The target is barstar from Eubacteriales, a small protein of the family that inhibits the ribonuclease barnase. The binder is an antibody Fv, with residues numbered sequentially along each chain rather than by an antibody scheme.

Target sequence: MKSFIIDGNNFSNLDGFFCEIDKLLTKNLDWKTGHNFNAFNDLLRGDFGAHSYEEPILLKWINYNKSKACLGNDIILQIIEIILDCNNSGHDCKLELY

Starting design: VH: QVQLQESGPGLVAPSQSLSITCTVSGFSLKHRVINWVRQPPGKGLEWLGMIEKRGDTNYNSALKSRLSISKDNSKSQVFLKMNSLHTDDTARYYCARESANILQYWGQGTTLTVSS VL: DIVLTQSPASLSASVGETVTITCRASGNIDNRLAWYQQKQGKSPQLLVYYASNLLDGVPSRFSGSGSGTQYSLKINSLQPEDFGSYYCQHYNNGIYTFGGGTKLEIK

The predicted pose of the binder on its target:
């Protein structure tokens, strides 16, 4: 299973989170999305240079408590809901928090 | 294969309402954002609005009071409604699915003529 | 709201020529700009995203460039299938804006 490391030390706000996601999920492309949840949803589903369409992935979120402090609970819940919504839809996306 | 197809009434009188249906296939509508764009004859493209996966909508601010976008995920259909039609609303109407905020997949469009 | 101004509005050129179409934004858009081709009677087709990234399958004679508020689409060695209309488009935060378009006609 292809895995990606989301490191909470690499960002301190939501725009920074989306910038980190662009780097991880559009690897080998010089691409910046509109930095919103709709782009994040689509990147998780593949075909943007990092993993194939419908390929299952594992997200390892390290320094998660820093991310929660910086982004706030409402934003963190939205991110987690989008990740979990990939499951059982042909786009399995596992999440591990560290 | 991602496909989108628009269907509508073709001809409508002024002051009446428009309803156009976008039928999609090759992806699950409940997980994707759909946009509506129109193009008057001989004119440029004009973004109308969008519906997000959970049903929230954003509209072109100039048209917001007359527009309504809705969907039925189980039928793979998105609906565009526009009230109080003018002859200036004569256009080809497209639906498009975005891919990470860019409009990669377009339908063929359907023509609406607003004429008495 | 960002306004995109395309120039020229129309352009005549011969097969084999090189043309450049410009798109000016009313504010910095950080390269969040796409280019579309629309042949007469057809739907728009994406050519370029993020100002300079060519979509897979688009001929290499197309190239996008620019930054900040100034962007261009260049078409080297025009082919008969390149005639049509071209639109720039800004994408950010659920708001989409199109330029007015450039009609490219055969001379």
């Amino acid at each position: 299973m292809k895995s990606f490391i989301i490191d909470g030390n690499n960002f301190s706000n939501l725009d920074g989170f989306f910038c980190e996601i662009d780097k991880l999920l559009t690897k080998n492309l010089d691409w910046k999305t509109g930095h919103n949840f709709n782009a994040f949803n689509d990147l998780l589903r593949g075909d943007f240079g990092a993993h194939s369409y419908e390929e299952p992935i594992l997200l390892k979120w390290i320094n998660y408590n820093k991310s929660k402090a910086c982004l706030g609970n409402d934003i963190i819940l939205q991110i987690i809901e989008i990740i979990l919504d990939c499951n059982n839809s042909g786009h399995d996306c596992k999440l591990e928090l560290y | 294969q991602v496909q989108l197809q628009e269907s509508g009434p073709g001809l409508v009188a002024p002051s009446q309402s428009l309803s156009i249906t976008c039928t999609v296939s090759g992806f699950s509508l409940k997980h994707r954002v759909i946009n509506w764009v129109r193009q008057p004859p001989g004119k440029g493209l004009e973004w109308l609005g969008m519906i997000e996966k959970r049903g929230d909508t954003n509209y072109n601010s100039a048209l917001k009071s007359r527009l309504s976008i809705s969907k039925d995920n189980s039928k793979s259909q998105v609906f565009l409604k526009m009230n109080s039609l003018h002859t200036d609303d004569t256009a080809r109407y497209y639906c498009a699915r975005e891919s990470a905020n860019i409009l990669q997949y377009w339908g063929q469009g359907t023509t609406l003529t607003v004429s008495s | 709201d960002i306004v995109l101004t395309q120039s020229p509005a129309s352009l005549s050129a011969s097969v084999g020529e090189t043309v450049t179409i410009t798109c000016r934004a009313s504010g910095n858009i950080d390269n969040r700009l796409a280019w579309y081709q629309q042949k007469q009677g057809k739907s728009p087709q994406l050519l370029v995203y993020y100002a300079s990234n060519l979509l897979d399958g688009v001929p290499s004679r197309f190239s996008g460039s620019g930054s900040g508020t100034q962007y261009s689409l260049k078409i080297n060695s025009l082919q008969p299938e390149d005639f049509g209309s071209y639109y720039c488009q800004h994408y950010n935060n659920g708001i989409y804006t199109f330029g007015g378009g450039t009609k490219l006609e055969i001379k």

The site is a helical surface bordered by loops. It combines acidic side chains (Asp42, Asp47, Glu81, Asp85), asparagines (Asn36, Asn38, Asn41) and aromatics (Trp31, Phe48), with basic Lys32 and Arg45 among them. Every structure and binding effect described here is computed, and none is measured.

## Round 1: heavy E52G and A100V

Heavy Glu52, in CDR-H2, hydrogen-bonds to and packs against target Asn38. Heavy Ala100, in CDR-H3, touches target Trp31 and Phe48, and its backbone bonds to Asp42. Bottom line on E52G with A100V: poorer predicted binding.

Val100 adds contact with target Thr33 and Leu43, but Gly52 only grazes Asn38. Although heavy Asp56 picks up a bond to Asn38, those from heavy His31 and Lys53 to Asn41 and from heavy Asn101 to Asn36 disappear. A loosened polar network may outweigh the added packing, and the starting design stays.

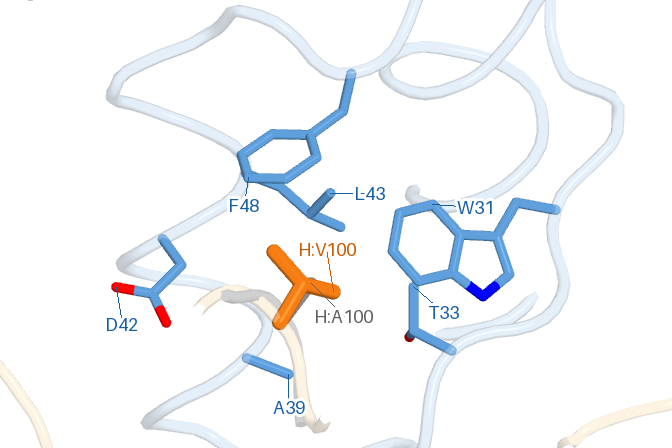
Heavy A100V near target Trp31, Asp42 and Phe48, with the old side chain gray, the new one orange and target residues blue. In every panel, a dashed line is a polar contact in that particular model; the description keeps to bonds found in a majority of the models.

## Round 2: heavy E52Y and N101A

Heavy Glu52 again starts against target Asn38. Heavy Asn101, in CDR-H3, hydrogen-bonds to target Asn36 and the Gly34 backbone and rests on Ala39. One would expect this variant, compared with the running best, to bind the target far more weakly.

No reliable bound structure emerges. Alanine cannot make the amide's bonds and tyrosine may crowd Asn38, but their effects cannot be separated.

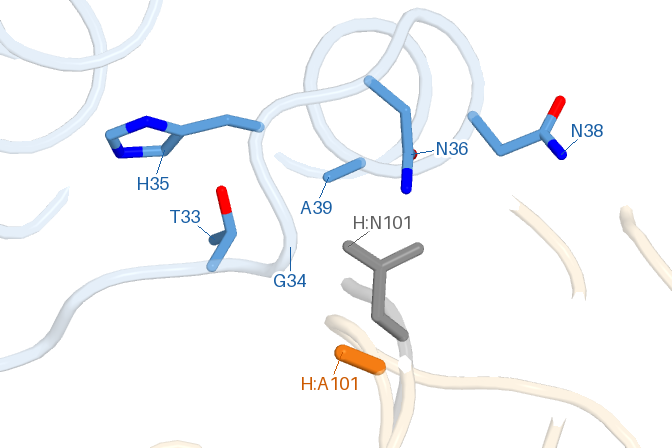
Heavy N101A, overlaid on the earlier design's pose, near target Gly34, Asn36 and Ala39.

## Round 3: heavy A100V

This time only heavy Ala100, which touches target Trp31, Phe48 and Asp42, changes. Seemingly, the variant's predicted affinity is higher than that of the running best, and A100V is carried forward.

Valine keeps those contacts and reaches target Thr33, Ala39 and Leu43, although heavy Asn101 loses its bond to Gly34. The branched side chain probably fills a largely hydrophobic hollow better than a methyl group. This also points to E52G as the liability in round 1.

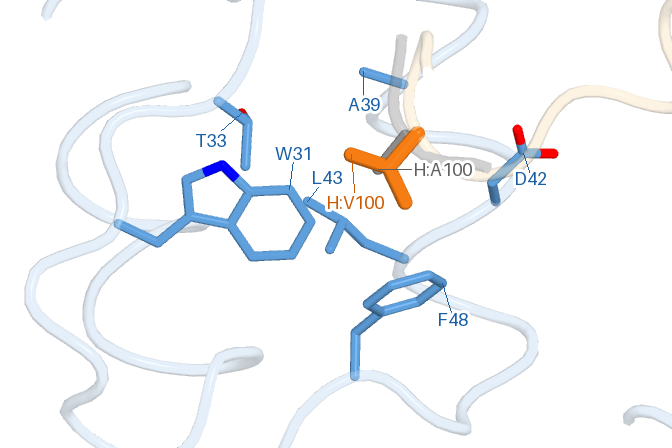
Heavy A100V among target Trp31, Thr33, Ala39, Leu43 and Phe48.

## Round 4: heavy N101R

Heavy Asn101 hydrogen-bonds to target Asn36 in the running best. The predicted binding outlook for N101R is strongly negative.

The complex cannot be modelled with confidence. Arginine also donates hydrogen bonds, but it is long and charged, so this spot probably depends on the size and geometry of a short amide.

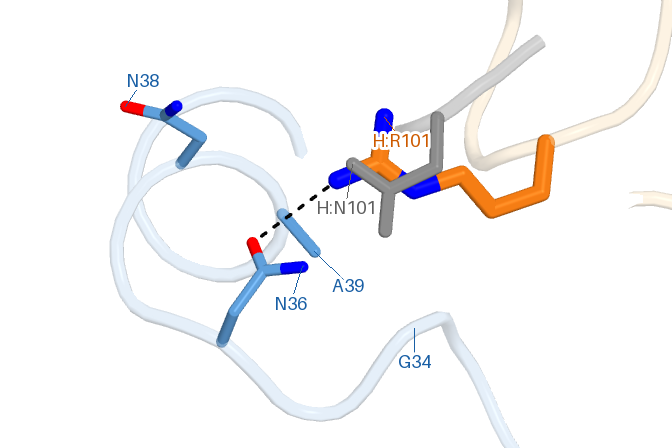
Heavy N101R near target Gly34, Asn36, Asn38 and Ala39.

## Round 5: heavy K53R

Heavy Lys53, in CDR-H2, hydrogen-bonds to target Asn41 and forms a salt bridge with Asp85. Bottom line on K53R: improved predicted binding, and it joins the running best.

Arg53 lies against Asn41 without either earlier bond, while light Asp56 gains a salt bridge to target Lys27. The flat guanidinium group may pack well on an amide, but the contacts do not clearly explain the gain.

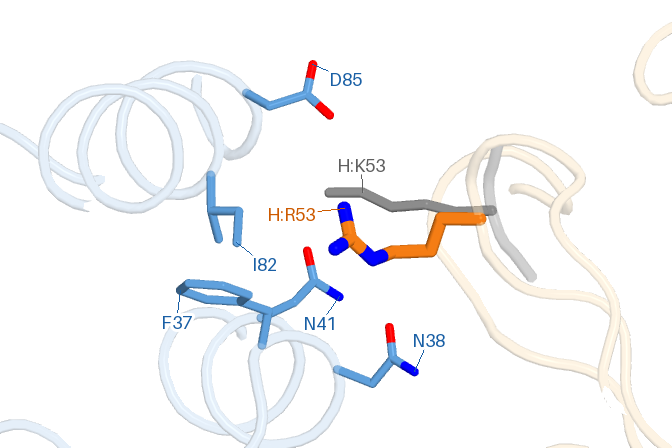
Heavy K53R near target Asn38, Asn41 and Asp85.

## Round 6: heavy S99K and N101W

In CDR-H3, Ser99 sits against target Asp47 and Phe48, while Asn101 bonds to Asn36 and the Gly34 backbone and touches Ala39. One would expect this variant to bind far more weakly than the running best.

Its placement on the target is uncertain. Both substitutions add bulk to a closely fitted loop. Losing Asn101 could be enough, so lysine at 99 cannot be judged separately.

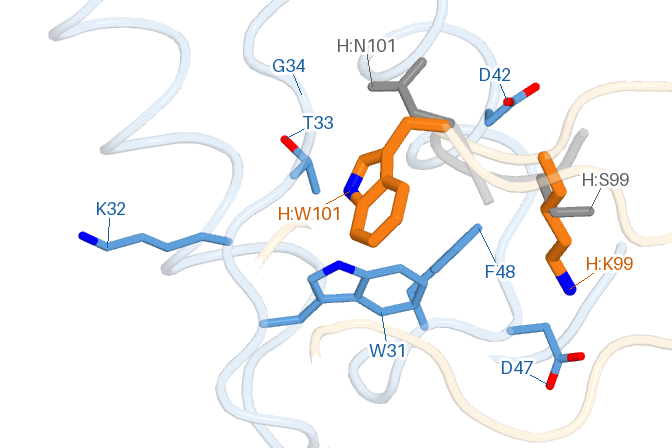
Heavy N101W and S99K near target Gly34, Asp42, Asp47 and Phe48.

## Round 7: heavy R53K and E98R

Heavy Arg53 rests on target Asn41, and heavy Glu98, in CDR-H3, lies near the like charge of Asp42. Seemingly, this variant's predicted affinity is far below that of the running best.

No dependable pose is found. Since earlier designs accommodate Lys53, suspicion falls on E98R. Reversing the charge looks attractive beside Asp42, but arginine may not fit, or Glu98 may support the loop's shape.

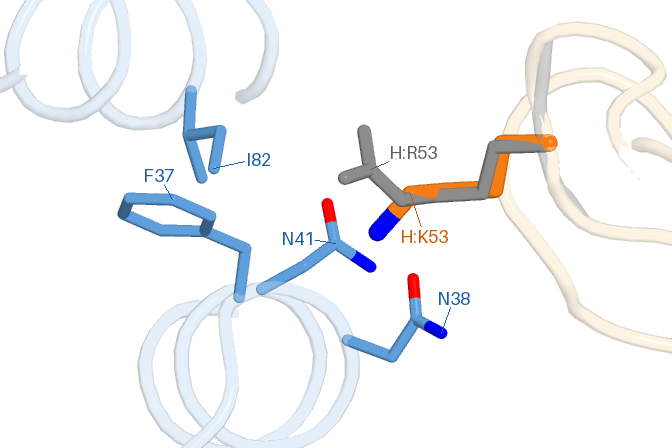
Heavy R53K, overlaid on the earlier design's pose, near target Phe37, Asn38, Asn41 and Ile82.

## Round 8: light Y50R

Light Tyr50, in CDR-L2, lies against target Trp31 and Lys32. The predicted binding outlook for Y50R is negative.

Arg50 keeps only the Trp31 contact, and light Arg32 now sits near the like charge of target Lys32. An aromatic ring probably suits the tryptophan and the lysine's hydrocarbon stem better than another positive charge.

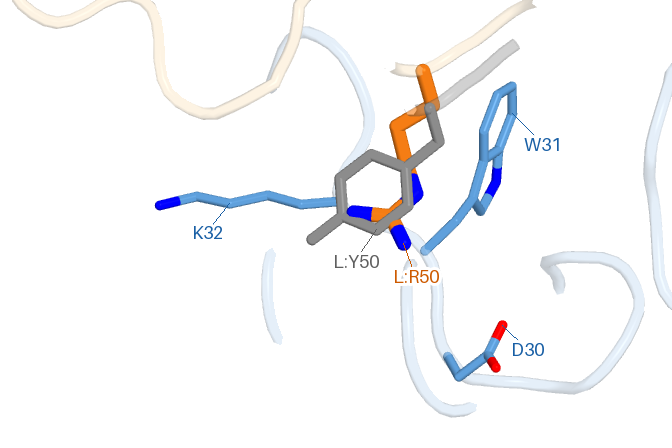
Light Y50R near target Asp30, Trp31 and Lys32.

## Round 9: heavy R97K and light R32Y

Heavy Arg97, in CDR-H3, forms a salt bridge with target Asp47. Light Arg32, in CDR-L1, touches target Thr33 and bonds to its backbone. Bottom line on this pair: improved predicted binding, and both are carried forward.

Lys97 preserves the salt bridge. Tyr32 keeps the backbone bond and spreads across target Lys32, Thr33 and Gly34. Heavy Glu52 loses its bond to Asn38, and light Asp30 its salt bridge to target Lys32. Removing a positive charge near that lysine may help, but neither substitution can be credited alone.

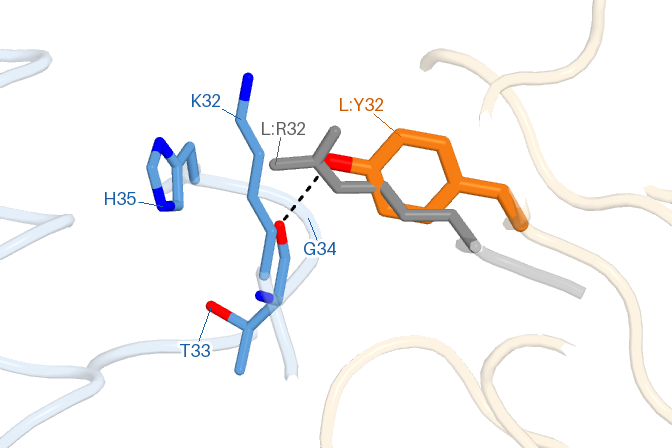
Light R32Y near target Lys32, Thr33, Gly34 and His35.

## Round 10: light Y32H

Light Tyr32 covers target Lys32 to Gly34 and bonds to the Thr33 backbone. One would expect the Y32H variant to bind about as tightly as the running best.

Histidine retains only packing on Thr33, suggesting that tyrosine's other contacts contribute little. Tyr32 stays.

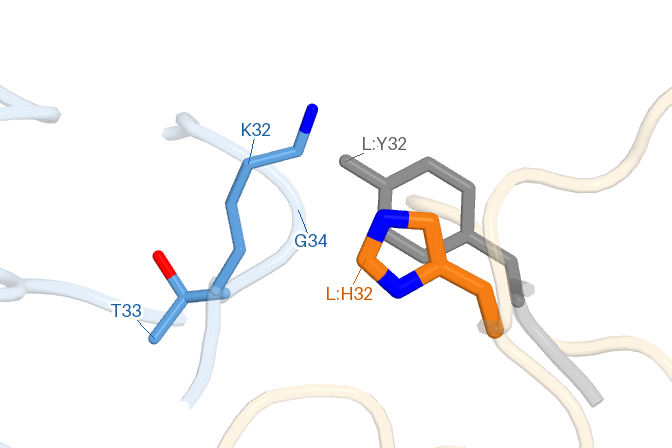
Light Y32H beside target Lys32, Thr33 and Gly34.

## Round 11: heavy F27Y

Heavy Phe27, in CDR-H1, only brushes target Tyr53. Seemingly, the F27Y variant's predicted affinity is lower than that of the running best.

Tyr27 makes equally marginal contact. Elsewhere, heavy His31 gains a bond to Arg45 and packing on Asp85, and heavy Glu52 regains its bond to Asn38. These contacts do not explain the loss; the added hydroxyl might disturb the loop's own packing.

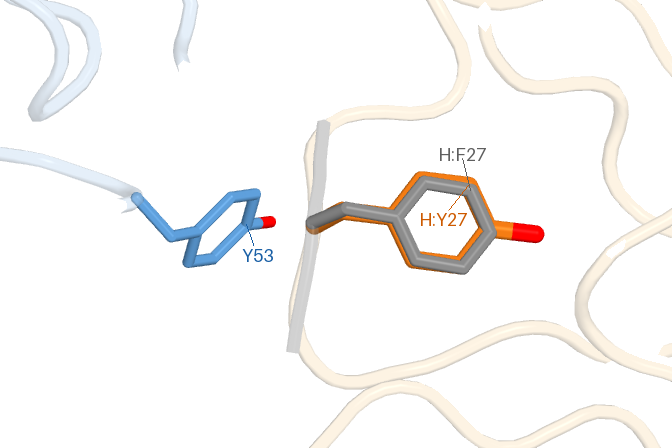
Heavy F27Y near target Tyr53.

## Round 12: light Y32D

Light Tyr32, still lying along target Lys32 to Gly34, becomes a short acidic residue. The predicted binding outlook for Y32D is roughly neutral.

Aspartate makes no lasting contact with the target, while light Tyr49 gains contact with target Leu29. Tyr32 is retained, but its ring appears dispensable, so its packing is unlikely to explain round 9 alone.

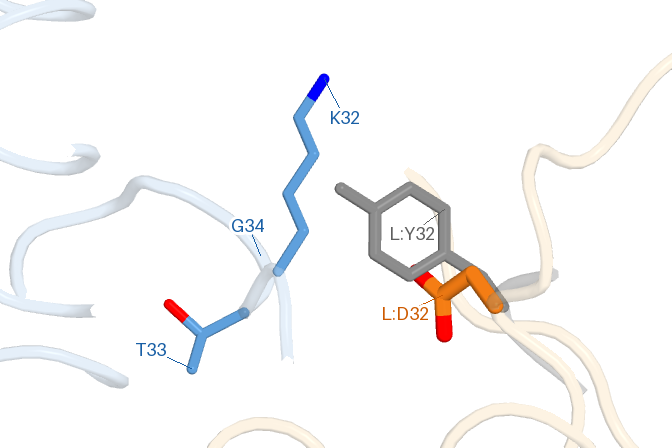
Light Y32D with target Lys32, Thr33 and Gly34.

## Round 13: heavy H31S

Heavy His31, in CDR-H1, packs against target Arg45 and bonds through its backbone to Asn41. Bottom line on H31S: poorer predicted binding.

Serine keeps the backbone bond but loses Arg45, and a new bond from light Tyr32 to the target Lys32 backbone does not compensate. The histidine ring probably gives the arginine a useful surface to lie against.

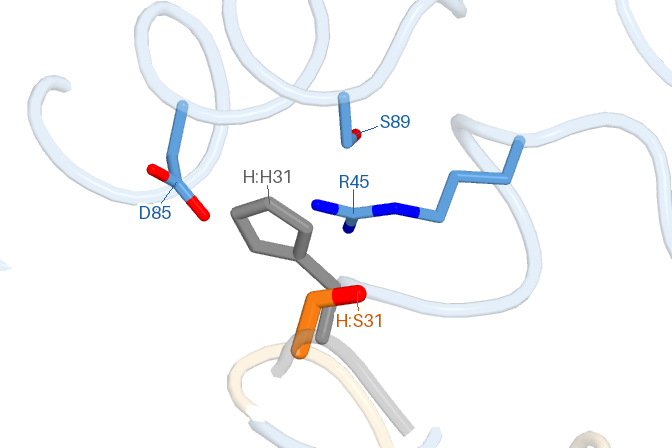
Heavy H31S near target Arg45, Asp85 and Ser89.

## Round 14: heavy N101G and light Y91H

Heavy Asn101 bonds to target Asn36, whereas light Tyr91, in CDR-L3, has no consistent target contact. One would expect this variant to bind far more weakly than the running best.

Neither new residue engages the target steadily. Losing the Asn36 bond is the likelier cause, in keeping with the other substitutions at 101, although Y91H could act indirectly.

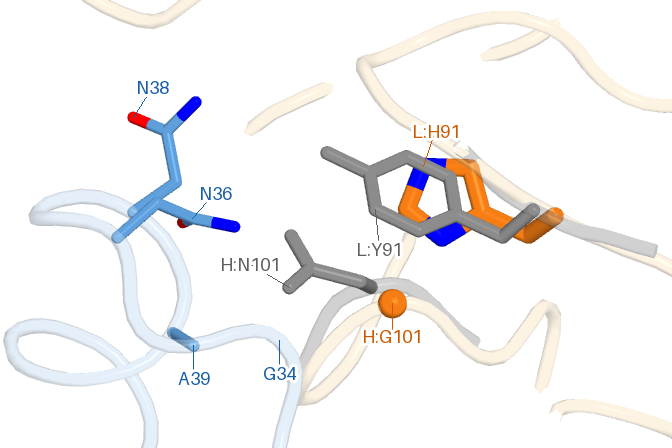
Heavy N101G and light Y91H, with target Gly34, Asn36, Asn38 and Ala39.

## Round 15: heavy F27H and R32T

Heavy Phe27 grazes target Tyr53. Heavy Arg32, also in CDR-H1, forms salt bridges with target Asp42 and Asp47 and packs against Arg45 despite their like charges. Seemingly, this variant's predicted affinity is far lower than that of the running best.

His27 packs against and bonds to Tyr53, and heavy Glu98 is no longer close to Asp42, but Thr32 loses touch with the target. The missing salt bridges probably dominate, though F27H may share the blame.

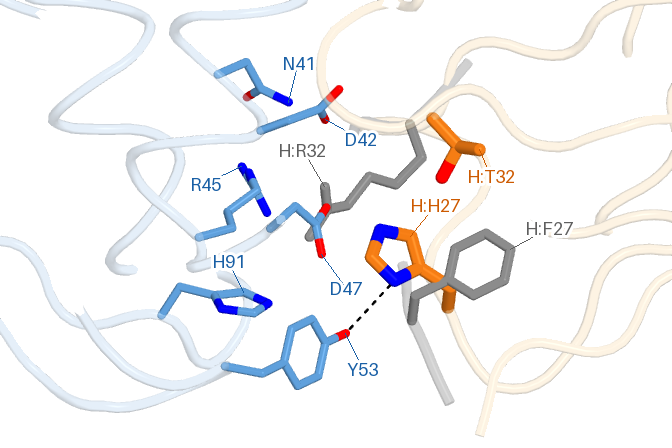
Heavy R32T and F27H near target Asp42, Arg45, Asp47 and Tyr53.

## Round 16: heavy V100Q

Heavy Val100 nestles among target Trp31, Thr33, Ala39, Asp42, Asp47 and Phe48, with a backbone bond to Asp42. The predicted binding outlook for V100Q is negative.

Glutamine keeps that bond, adds one to the Asp47 backbone and touches Leu43, but loses packing on Ala39 and Asp42. Burying a polar amide here probably costs more than the extra bond returns.

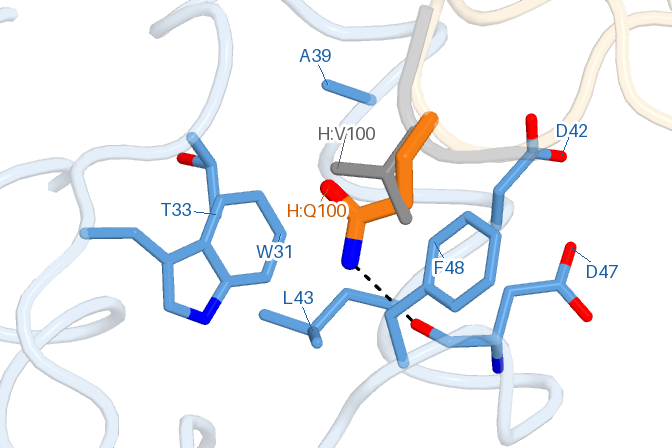
Heavy V100Q among target Trp31, Leu43, Asp47 and Phe48.

## Round 17: heavy S28P and light Y32R

Heavy Ser28, in CDR-H1, has no stable target contact, and light Tyr32 lies along target Lys32 to Gly34. Bottom line on this pair: poorer predicted binding.

Pro28 also stays off the target, while light Arg32 bonds to the Thr33 backbone and touches Gly34. The bonds from heavy His31 to Arg45 and heavy Glu52 to Asn38 return, as does the salt bridge from light Asp30 to target Lys32. Because histidine and aspartate are tolerated at light 32, positive charge there is a plausible problem, but proline could also strain CDR-H1.

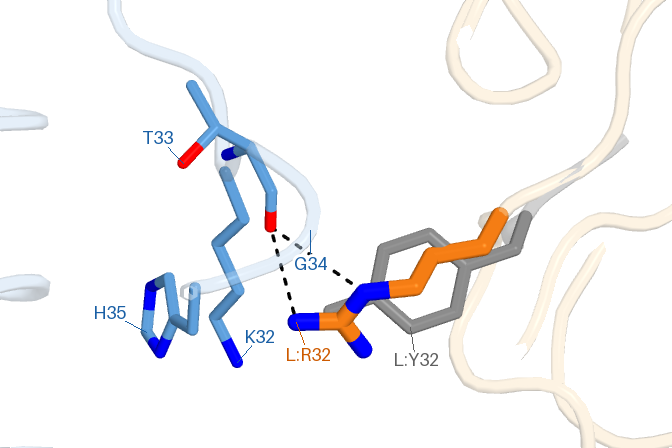
Light Y32R near target Lys32, Thr33, Gly34 and His35.

## The best design and what barstar wants

The best design comes from round 9 and carries heavy K53R, R97K and A100V with light R32Y. It is predicted to bind far better than the starting design, through a confidently modelled interface.

Final design: VH: QVQLQESGPGLVAPSQSLSITCTVSGFSLKHRVINWVRQPPGKGLEWLGMIERRGDTNYNSALKSRLSISKDNSKSQVFLKMNSLHTDDTARYYCAKESVNILQYWGQGTTLTVSS VL: DIVLTQSPASLSASVGETVTITCRASGNIDNYLAWYQQKQGKSPQLLVYYASNLLDGVPSRFSGSGSGTQYSLKINSLQPEDFGSYYCQHYNNGIYTFGGGTKLEIK

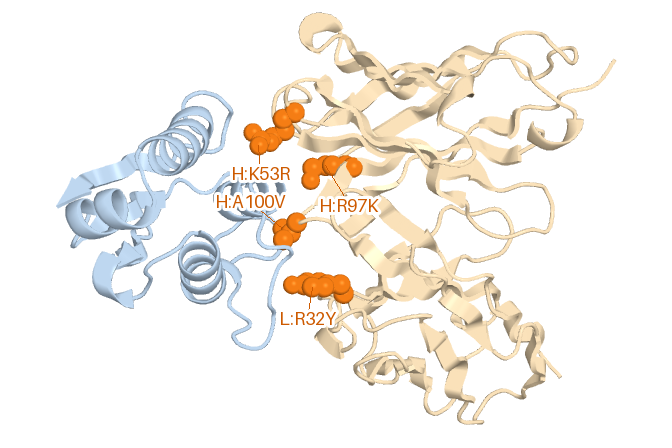
The whole final complex, with the target pale blue, the binder pale orange and side chains that differ from the start as orange spheres.

The predictions favor an interface centered on CDR-H3. Heavy 100 wants a compact hydrophobic side chain between target Trp31 and Phe48, where valine outperforms alanine and glutamine. Heavy 101 wants asparagine facing Asn36: every variant replacing it fares far worse, although only arginine is tested alone.

Around that center, the predictions favor basic residues that reach the target's acids: heavy Arg32 to Asp42 and Asp47, Lys97 to Asp47, and Arg54, never varied, to Glu81. They also favor arginine at heavy 53 against Asn41, histidine at heavy 31 against Arg45, and tyrosine at light 50 against Trp31 and Lys32. Light 32 accepts tyrosine, histidine or aspartate about equally.

The predictions argue against arginine near target Lys32, against replacing heavy Phe27 and, less directly, against glycine at heavy 52 or arginine at heavy 98. Extra hydrogen bonds or better-looking charge pairs do not by themselves improve predicted binding; the side chain's shape appears to matter as much.